Student: The target is glutathione S-transferase GstA from Enterobacteriaceae: MRSWRRKLQYIDESLQDKQWLNGHRFTIADGYLFTVLRWAYAVKLNMEGYRHIEAWMKHIAARPSVAAALEAEGLK

The starting binder is a nanobody: DVQLVESGGGLVQPGGSLRLSCAASGRTDSISVMGWFRQAPGKEREFIGAINEFLRLLLYAVSEKGRFTISRDNSKNTLYLQMNSLRPEDTAVYYCAASDRLFPSARAEYYDYWGQGTLVTVSS

Structure prediction before any mutation:
Amino acid sequence: MRSWRRKLQYIDESLQDKQWLNGHRFTIADGYLFTVLRWAYAVKLNMEGYRHIEAWMKHIAARPSVAAALEAEGLK
Amino acid sequence: DVQLVESGGGLVQPGGSLRLSCAASGRTDSISVMGWFRQAPGKEREFIGAINEFLRLLLYAVSEKGRFTISRDNSKNTLYLQMNSLRPEDTAVYYCAASDRLFPSARAEYYDYWGQGTLVTVSS
């Protein structure tokens, strides 16, 4: 619990004022982290209070390729 | 600046079904999570479930498994609660709630916008 919270805190702080993980453009690292964080919520990790992660996830999910992938998952 | 209006409540017999609707209006593009709560007379407000349709995240209270289904129609900014196999214990005022947070939560404090509620009475 404490170790996961520290990792989330670090990620959240690093995303301040960034649209993407490297700060410049979307990469596969953004897609991978997005998927990991959705899975963390599904297995009941506490995701509350990380506003920069939330803003970043909204940007990722708004990409057409990501939105299409999410829709395809919902079809099953 | 977001208004939520529930509808579809009424009197229903035990074992029956009912579908509640919640229409969202105003600055709805800031809303990511919508959910349902209920409050029976003399009891605390109880979480039913919540959804972020955009991220495909869904949370139900354990006590409601199998009987209630939450869905959202984004084209109409409308949240639904389908209730089946209704029991007298389901009698309550049902509330729609919304938040700009990303992850659905069972905590009422997480929601910034609330409807005025719709009464469901389950009685023979």
């Amino acid at each position: 619990m404490r170790s996961w919270r520290r990792k989330l805190q670090y990620i959240d702080e690093s995303l301040q004022d960034k649209q993407w993980l490297n700060g410049h453009r979307f990469t596969i690292a953004d897609g991978y982290l997005f998927t990991v964080l959705r899975w963390a919520y599904a297995v009941k990790l506490n995701m509350e209070g990380y506003r920069h992660i939330e803003a970043w996830m909204k940007h990722i999910a708004a990409r057409p390729s990501v939105a299409a992938a999410l829709e395809a998952e919902g079809l099953k | 600046d977001v208004q939520l209006v529930e509808s579809g409540g009424g009197l229903v017999q035990p074992g029956g079904s009912l579908r509640l609707s919640c229409a969202a209006s105003g600055r709805t593009d800031s809303i990511s999570v919508m959910g349902w709560f209920r409050q029976a007379p003399g009891k605390e407000r109880e979480f039913i479930g919540a959804i972020n349709e955009f991220l495909r995240l869904l949370l139900y209270a354990v006590s409601e498994k199998g009987r209630f289904t939450i869905s959202r129609d984004n084209s109409k900014n409308t949240l639904y609660l389908q209730m089946n196999s209704l029991r007298p214990e389901d009698t309550a005022v049902y509330y729609c709630a919304a938040s700009d947070r990303l992850f659905p939560s069972a905590r009422a404090e997480y929601y910034d916008y609330w409807g005025q509620g719709t009464l469901v009475t389950v009685s023979s």

How does it sit, numbering each chain sequentially?

Tutor: Its CDR2 loop lies against target F34, R38 and Y41 and reaches L70 and E71. In CDR3, binder L102 and F103 cover a patch around target M57, while nearby charged residues pair with target E48, R51 and E54. Structures and outcomes alike are computed, not measured: each comes from a model's prediction of the interface. Each variant is compared with the parent sequence, the best design so far.

Student: Binder S32 hydrogen-bonds to target K58, and F103 rests against target Y41, M47, E54 and M57. What about S to Q at position 32 with F to Y at position 103?

Tutor: That variant ranks far lower. The model finds no reliable placement for it. The added hydroxyl may suit the methionine-rich patch poorly, but either mutation could be responsible.

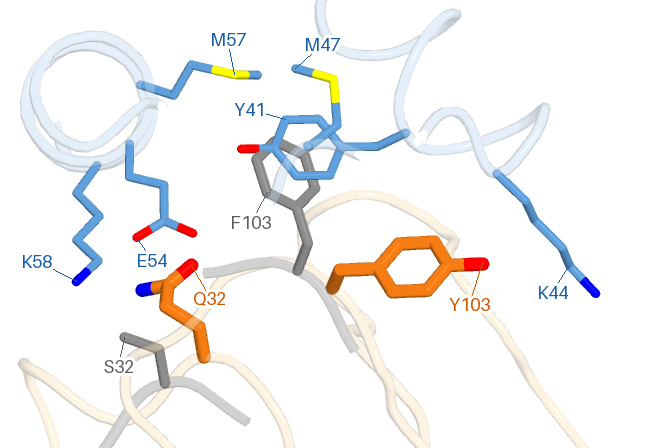
Binder F103Y and S32Q near target Y41, M57 and K58, with old side chains gray, new ones orange and target residues blue. These views use one predicted model apiece and draw its polar contacts as dashes; some don't hold up in repeat predictions, and the text doesn't count them.

Student: Take D to W at position 100 and L to H at position 102. The aspartate pairs with target R51; the leucine contacts target E54, M57 and K58.

Tutor: Together they are predicted to weaken binding greatly. No clear pose emerges, perhaps because a salt bridge and a nonpolar contact are given up at once.

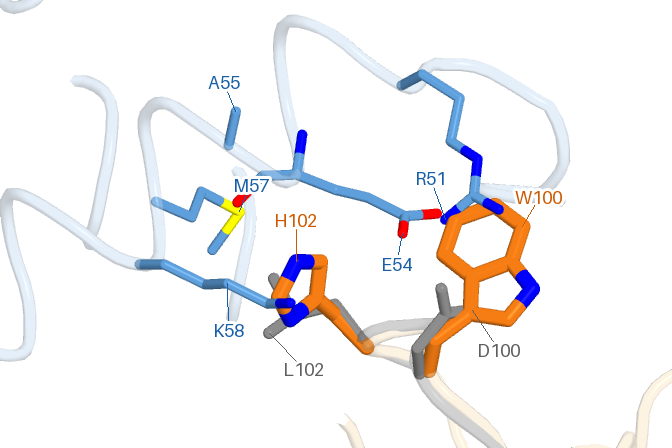
Binder L102H and D100W, overlaid on the parent's pose, beside target R51, E54, M57 and K58.

Student: How about F to H at position 103, on that methionine patch, and S to K at position 105, which hydrogen-bonds to target E48?

Tutor: By the model, this is much less likely to bind. Its placement is uncertain. Lysine could in principle complement the glutamate, so the smaller, more polar histidine is a plausible suspect.

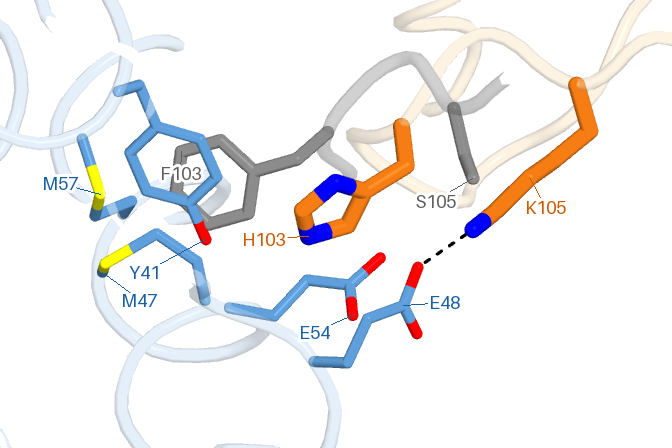
Binder F103H and S105K with target Y41, M47, E48 and M57.

Student: What of F to L at position 54, which lies on target A61 and A62, plus L to Y at position 59, which grazes target Y41 and K44?

Tutor: It comes out ahead in the prediction and becomes the parent sequence. Binder L54 meets target K58, Y59 settles against target Y41 and K44, and binder Y60 gains a backbone hydrogen bond to that K44. The loop may seat better overall, though neither mutation can be credited alone.

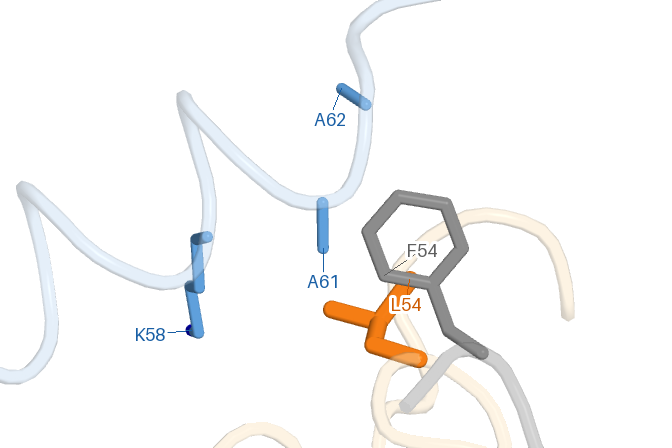
Binder F54L beside target K58, A61 and A62.

Student: Binder R101 now only brushes target E54, while R107 forms a salt bridge with target E48. Suppose we take R to K at position 101 and R to P at position 107?

Tutor: The pair is predicted to be deleterious. Lysine stays as peripheral as before, but proline makes no lasting contact, so the lost salt bridge is the likelier cost.

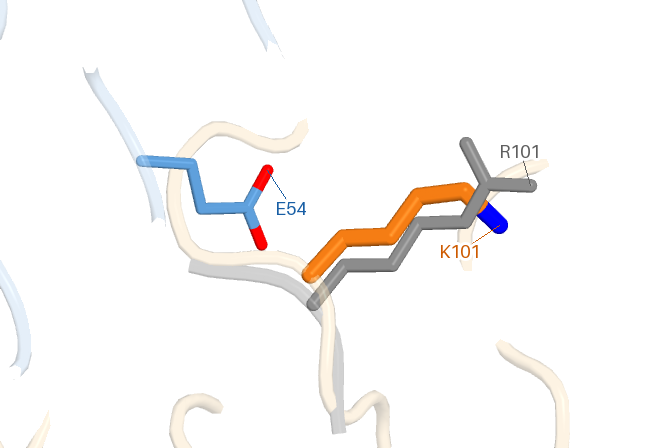
Binder R101K near target E54.

Student: And L to K at position 102 with F to Y at position 103, where both old residues cover target M57?

Tutor: This comes out far behind in the prediction, with no dependable pose. Adding a charge and a hydroxyl probably spoils a largely nonpolar contact.

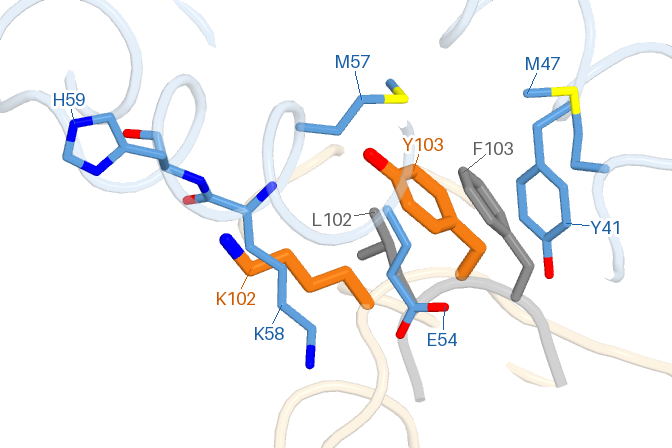
Binder F103Y and L102K, superposed on the parent's pose, near target Y41, M47, M57 and K58.

Student: Binder S105 skims target Y41 and E48, and Y110 leans on that glutamate. What follows from S to P at position 105 and Y to D at position 110?

Tutor: The variant ranks lower. Proline does contact target E48, but aspartate brings a negative charge close to it, and repulsion may outweigh the added packing.

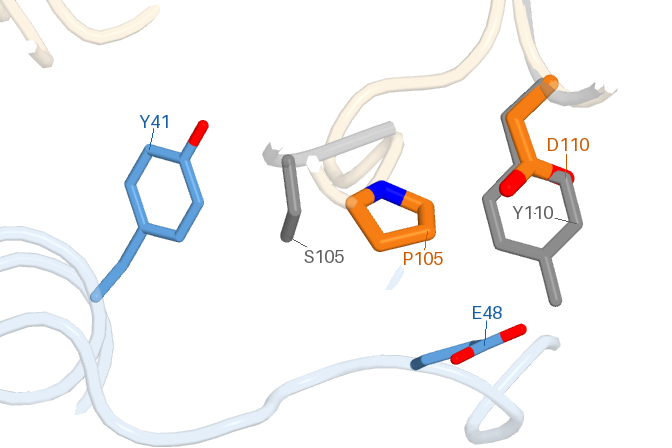
Binder S105P and Y110D beside target Y41 and E48.

Student: Consider L to D at position 57, which touches target R38, A42 and K76, with R to N at position 101, at the fringe of target E54.

Tutor: Binding is predicted to weaken sharply. The model cannot place the binder with confidence. Despite the positive charges nearby, binder position 57 seems to need nonpolar bulk.

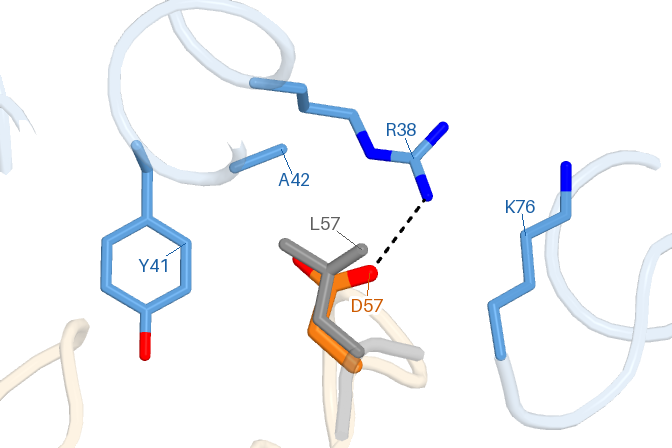
Binder L57D among target R38, Y41, A42 and K76.

Student: What about S to W at position 32 and R to W at position 56? The serine now grazes target K58; the arginine contacts target L70 and L75, pairs with E71 and bonds backbone to backbone with K76.

Tutor: They come out behind in the prediction. Binder W32 covers target K58 and A61, while W56 touches target G74 and hydrogen-bonds to the L70 backbone. These gains apparently fail to replace arginine's interactions.

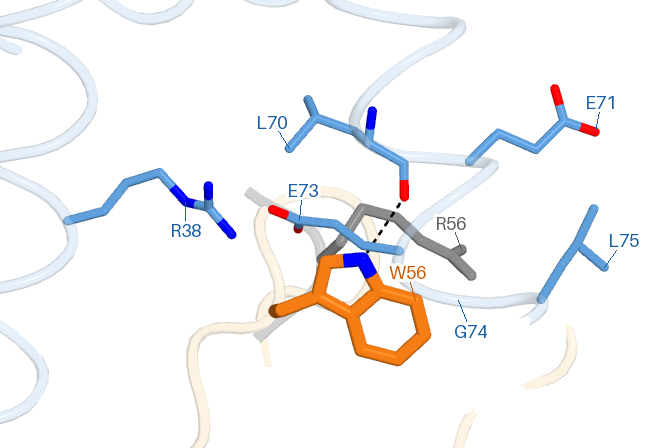
Binder R56W with target L70, E71, G74 and L75.

Student: Then N to L at position 52, lightly touching target Y41, and R to H at position 56, the partner of target E71?

Tutor: That ranks much lower. Leucine lies against target Y41, and histidine keeps the target L70 and K76 contacts, but the salt bridge becomes a hydrogen bond. This may contribute, though the contacts hardly explain so large a drop.

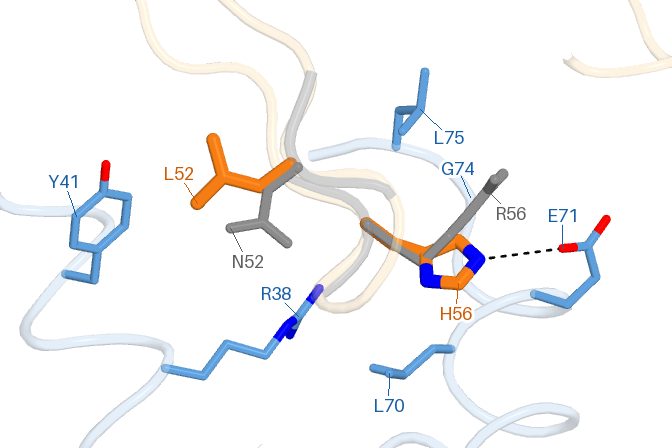
Binder R56H and N52L near target R38, Y41, L70 and E71.

Student: Take L to Y at position 55, L to E at position 102 and R to K at position 107. The old residues meet target F34 and R38, the M57 patch, and E48, respectively.

Tutor: The model makes this far less likely to bind, and gives no trustworthy pose. Tyrosine might crowd its site, and glutamate might be repelled by target E54.

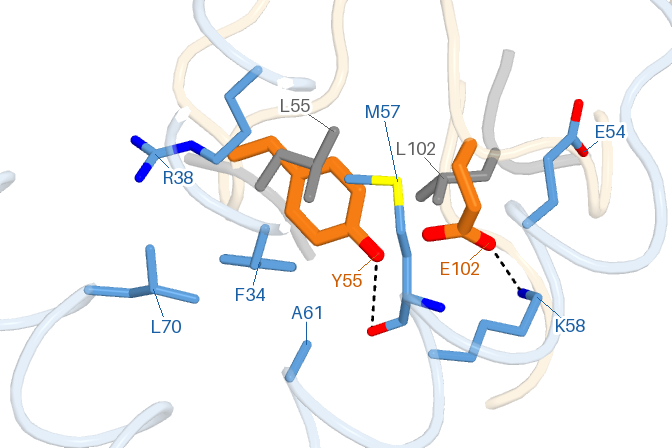
Binder L55Y and L102E with target F34, R38, E54 and M57.

Student: How do L to Y at position 58, D to K at position 100 and R to Y at position 107 fare? Those positions engage target L75, K58 and E48, in that order.

Tutor: They are predicted to be strongly deleterious. The placement is unresolved, but lysine would approach a positive stretch of the target, and tyrosine cannot preserve the salt bridge.

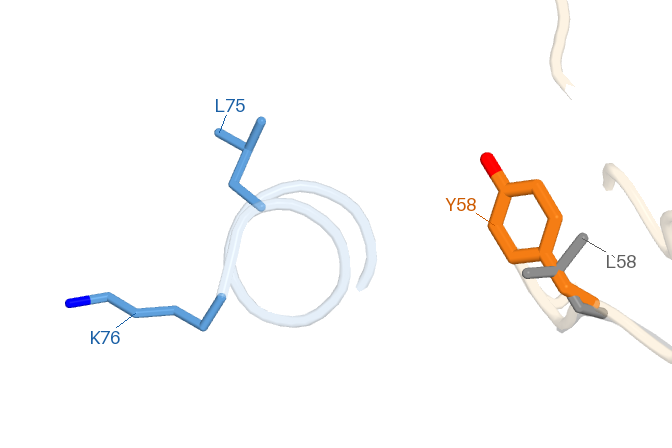
Binder L58Y beside target L75 and K76.

Student: What about L to I at position 57, against target R38, A42 and K76, with A to E at position 106, which has no consistent contact?

Tutor: This ranks higher, and both mutations pass into the parent sequence. Isoleucine sits on target R38, Y41 and A42, and binder N52 and L55 also close onto that tyrosine. The glutamate only brushes target K44, so snugger packing around target Y41 may be the main benefit.

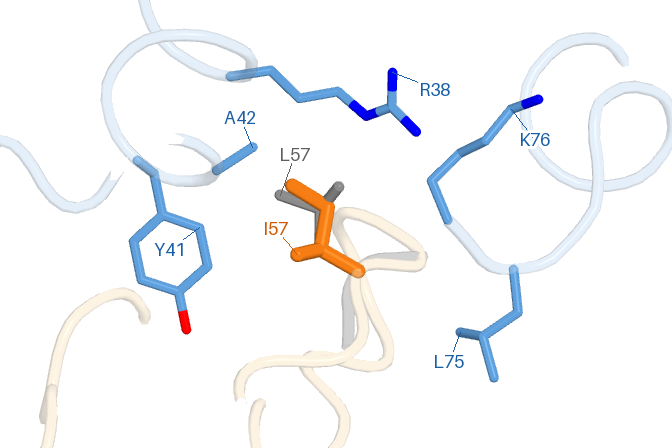
Binder L57I among target R38, Y41, A42 and K76.

Student: Binder N52, L58 and Y110 rest on target Y41, L75 and E48, respectively. Suppose N to S at position 52, L to I at position 58 and Y to S at position 110?

Tutor: In the prediction, that falls far behind. Isoleucine touches target L75 and K76, but neither serine holds a contact, probably because both are too short.

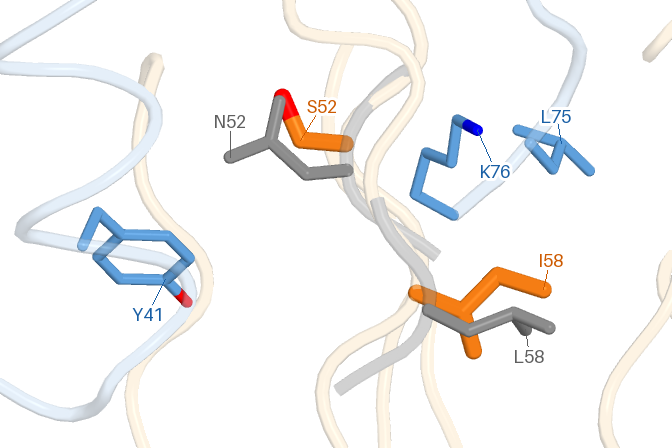
Binder L58I and N52S with target Y41, L75 and K76.

Student: And S to T at position 105 with Y to D at position 110, where serine skims target E48 and tyrosine lies against it?

Tutor: These are predicted to weaken binding. Threonine remains marginal, and aspartate again sits near target E48. Both variants carrying binder D110 rank lower, which supports charge repulsion as the cause.

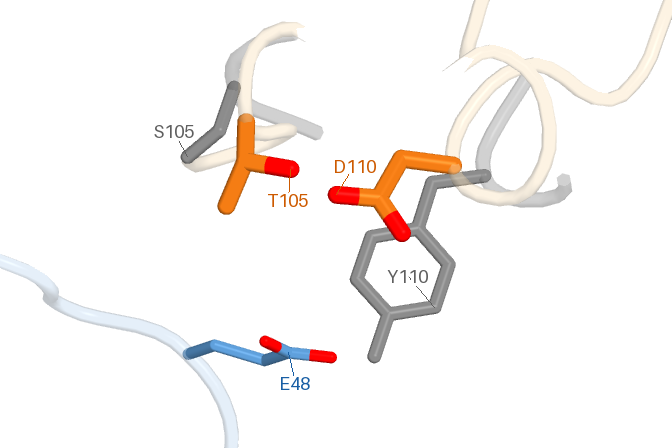
Binder Y110D and S105T near target E48.

Student: Binder L55 contacts target F34, Y41 and M57, and L102 contacts target E54, M57 and K58. What of L to M at position 55 and L to I at position 102?

Tutor: The result is much less likely to bind, by the model. Methionine touches target R38 and Y41 but leaves F34 and M57. Isoleucine keeps its neighbours yet loses the backbone hydrogen bond to target E54. Shape seems to matter here as well as hydrophobicity.

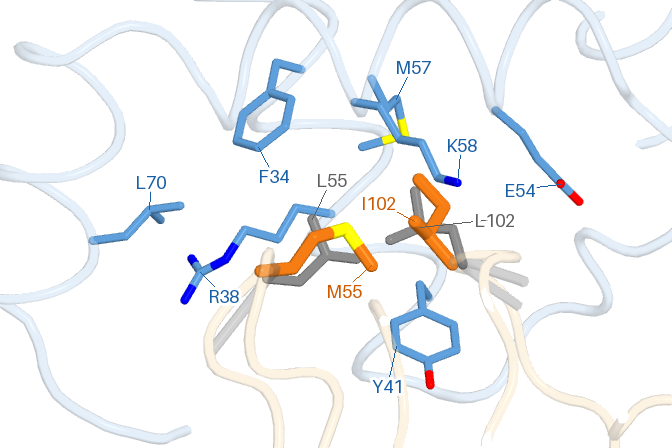
Binder L55M and L102I with target F34, R38, Y41, E54 and M57.

Student: Consider I to V at position 57, on target R38, Y41 and A42, with F to Y at position 103, on target Y41, M47 and M57.

Tutor: It ranks far lower. Valine retains only target A42, and tyrosine shifts off target M57 toward N46 and E48. Both loops probably lose useful nonpolar packing.

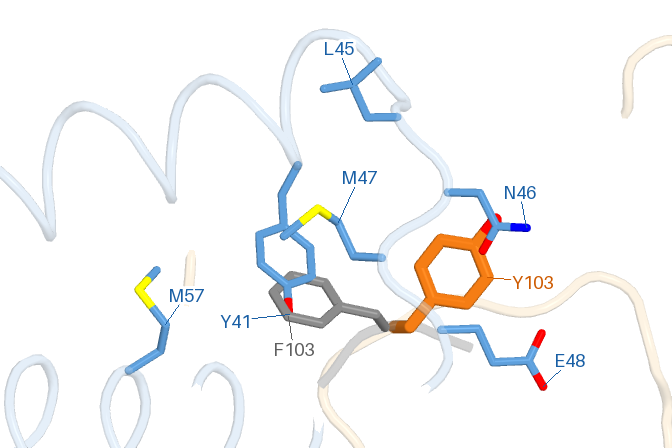
Binder F103Y near target Y41, N46, M47, E48 and M57.

Student: How about E to L at position 53, Y to L at position 59 and Y to N at position 110? The first has no stable partner, the second touches target Y41 and K44, and the third target E48.

Tutor: The combination is predicted to be beneficial and becomes the parent sequence. Binder L59 covers target Y41, A42 and K44, so tyrosine is evidently dispensable there. Binder N110 hydrogen-bonds to target E48, and E106 forms a salt bridge with target K44. These polar pairings may explain the gain; binder L53 still lacks a steady contact.

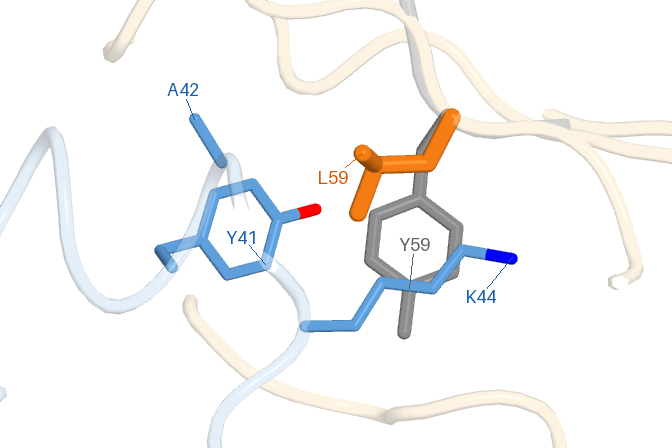
Binder Y59L beside target Y41, A42 and K44.

Student: What about R to S at position 56, F to M at position 103 and R to K at position 107? The arginines pair with target E71 and E48, and the ring covers the methionine patch.

Tutor: This comes out far behind in the prediction. No convincing pose appears, plausibly because one salt bridge and the aromatic anchor go together.

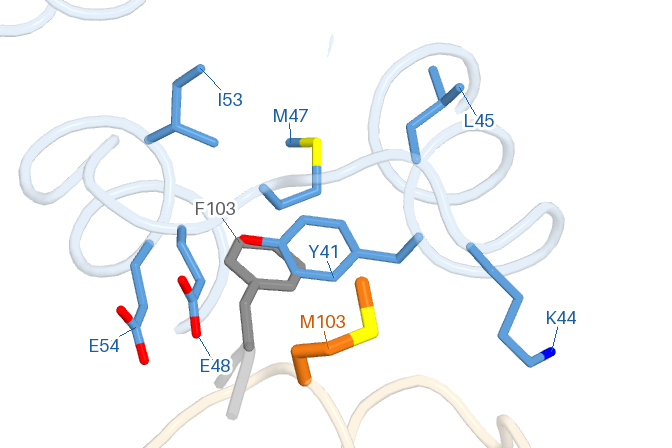
Binder F103M with target Y41, M47, E48 and E54.

Student: Which design is best overall?

Tutor: The one carrying L53, L54, I57, E106 and N110, with position 59 back at leucine. It ranks far higher than the start, and its interface is confidently predicted: DVQLVESGGGLVQPGGSLRLSCAASGRTDSISVMGWFRQAPGKEREFIGAINLLLRILLYAVSEKGRFTISRDNSKNTLYLQMNSLRPEDTAVYYCAASDRLFPSERAENYDYWGQGTLVTVSS

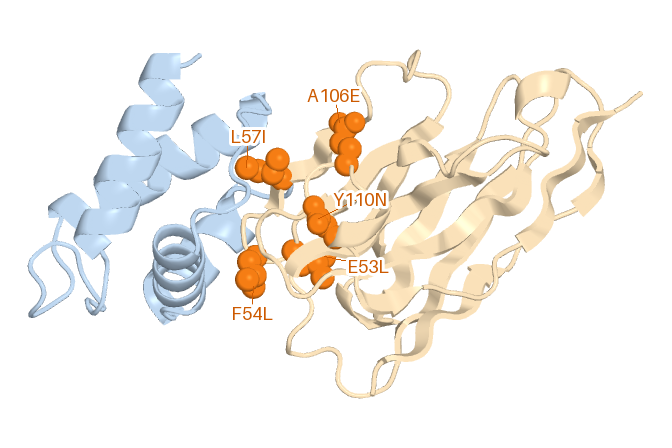
The final complex, with the target pale blue, the binder pale orange and side chains that differ from the start as orange spheres.

Student: So what does this target want from a binder?

Tutor: Mutations come in groups here, so individual preferences are inferences. The predictions favor closely fitted nonpolar side chains around target F34, Y41 and M57: binder L55, I57, L102 and F103. Around that core, they favor binder R56 facing target E71, R107 and a neutral hydrogen-bonding N110 facing target E48, and E106 facing target K44. They disfavor charged or polar replacements in the core, an acid beside target E48, and loss of either arginine's salt bridge. Even conservative swaps in the core deserve caution when they shorten its reach or alter its shape.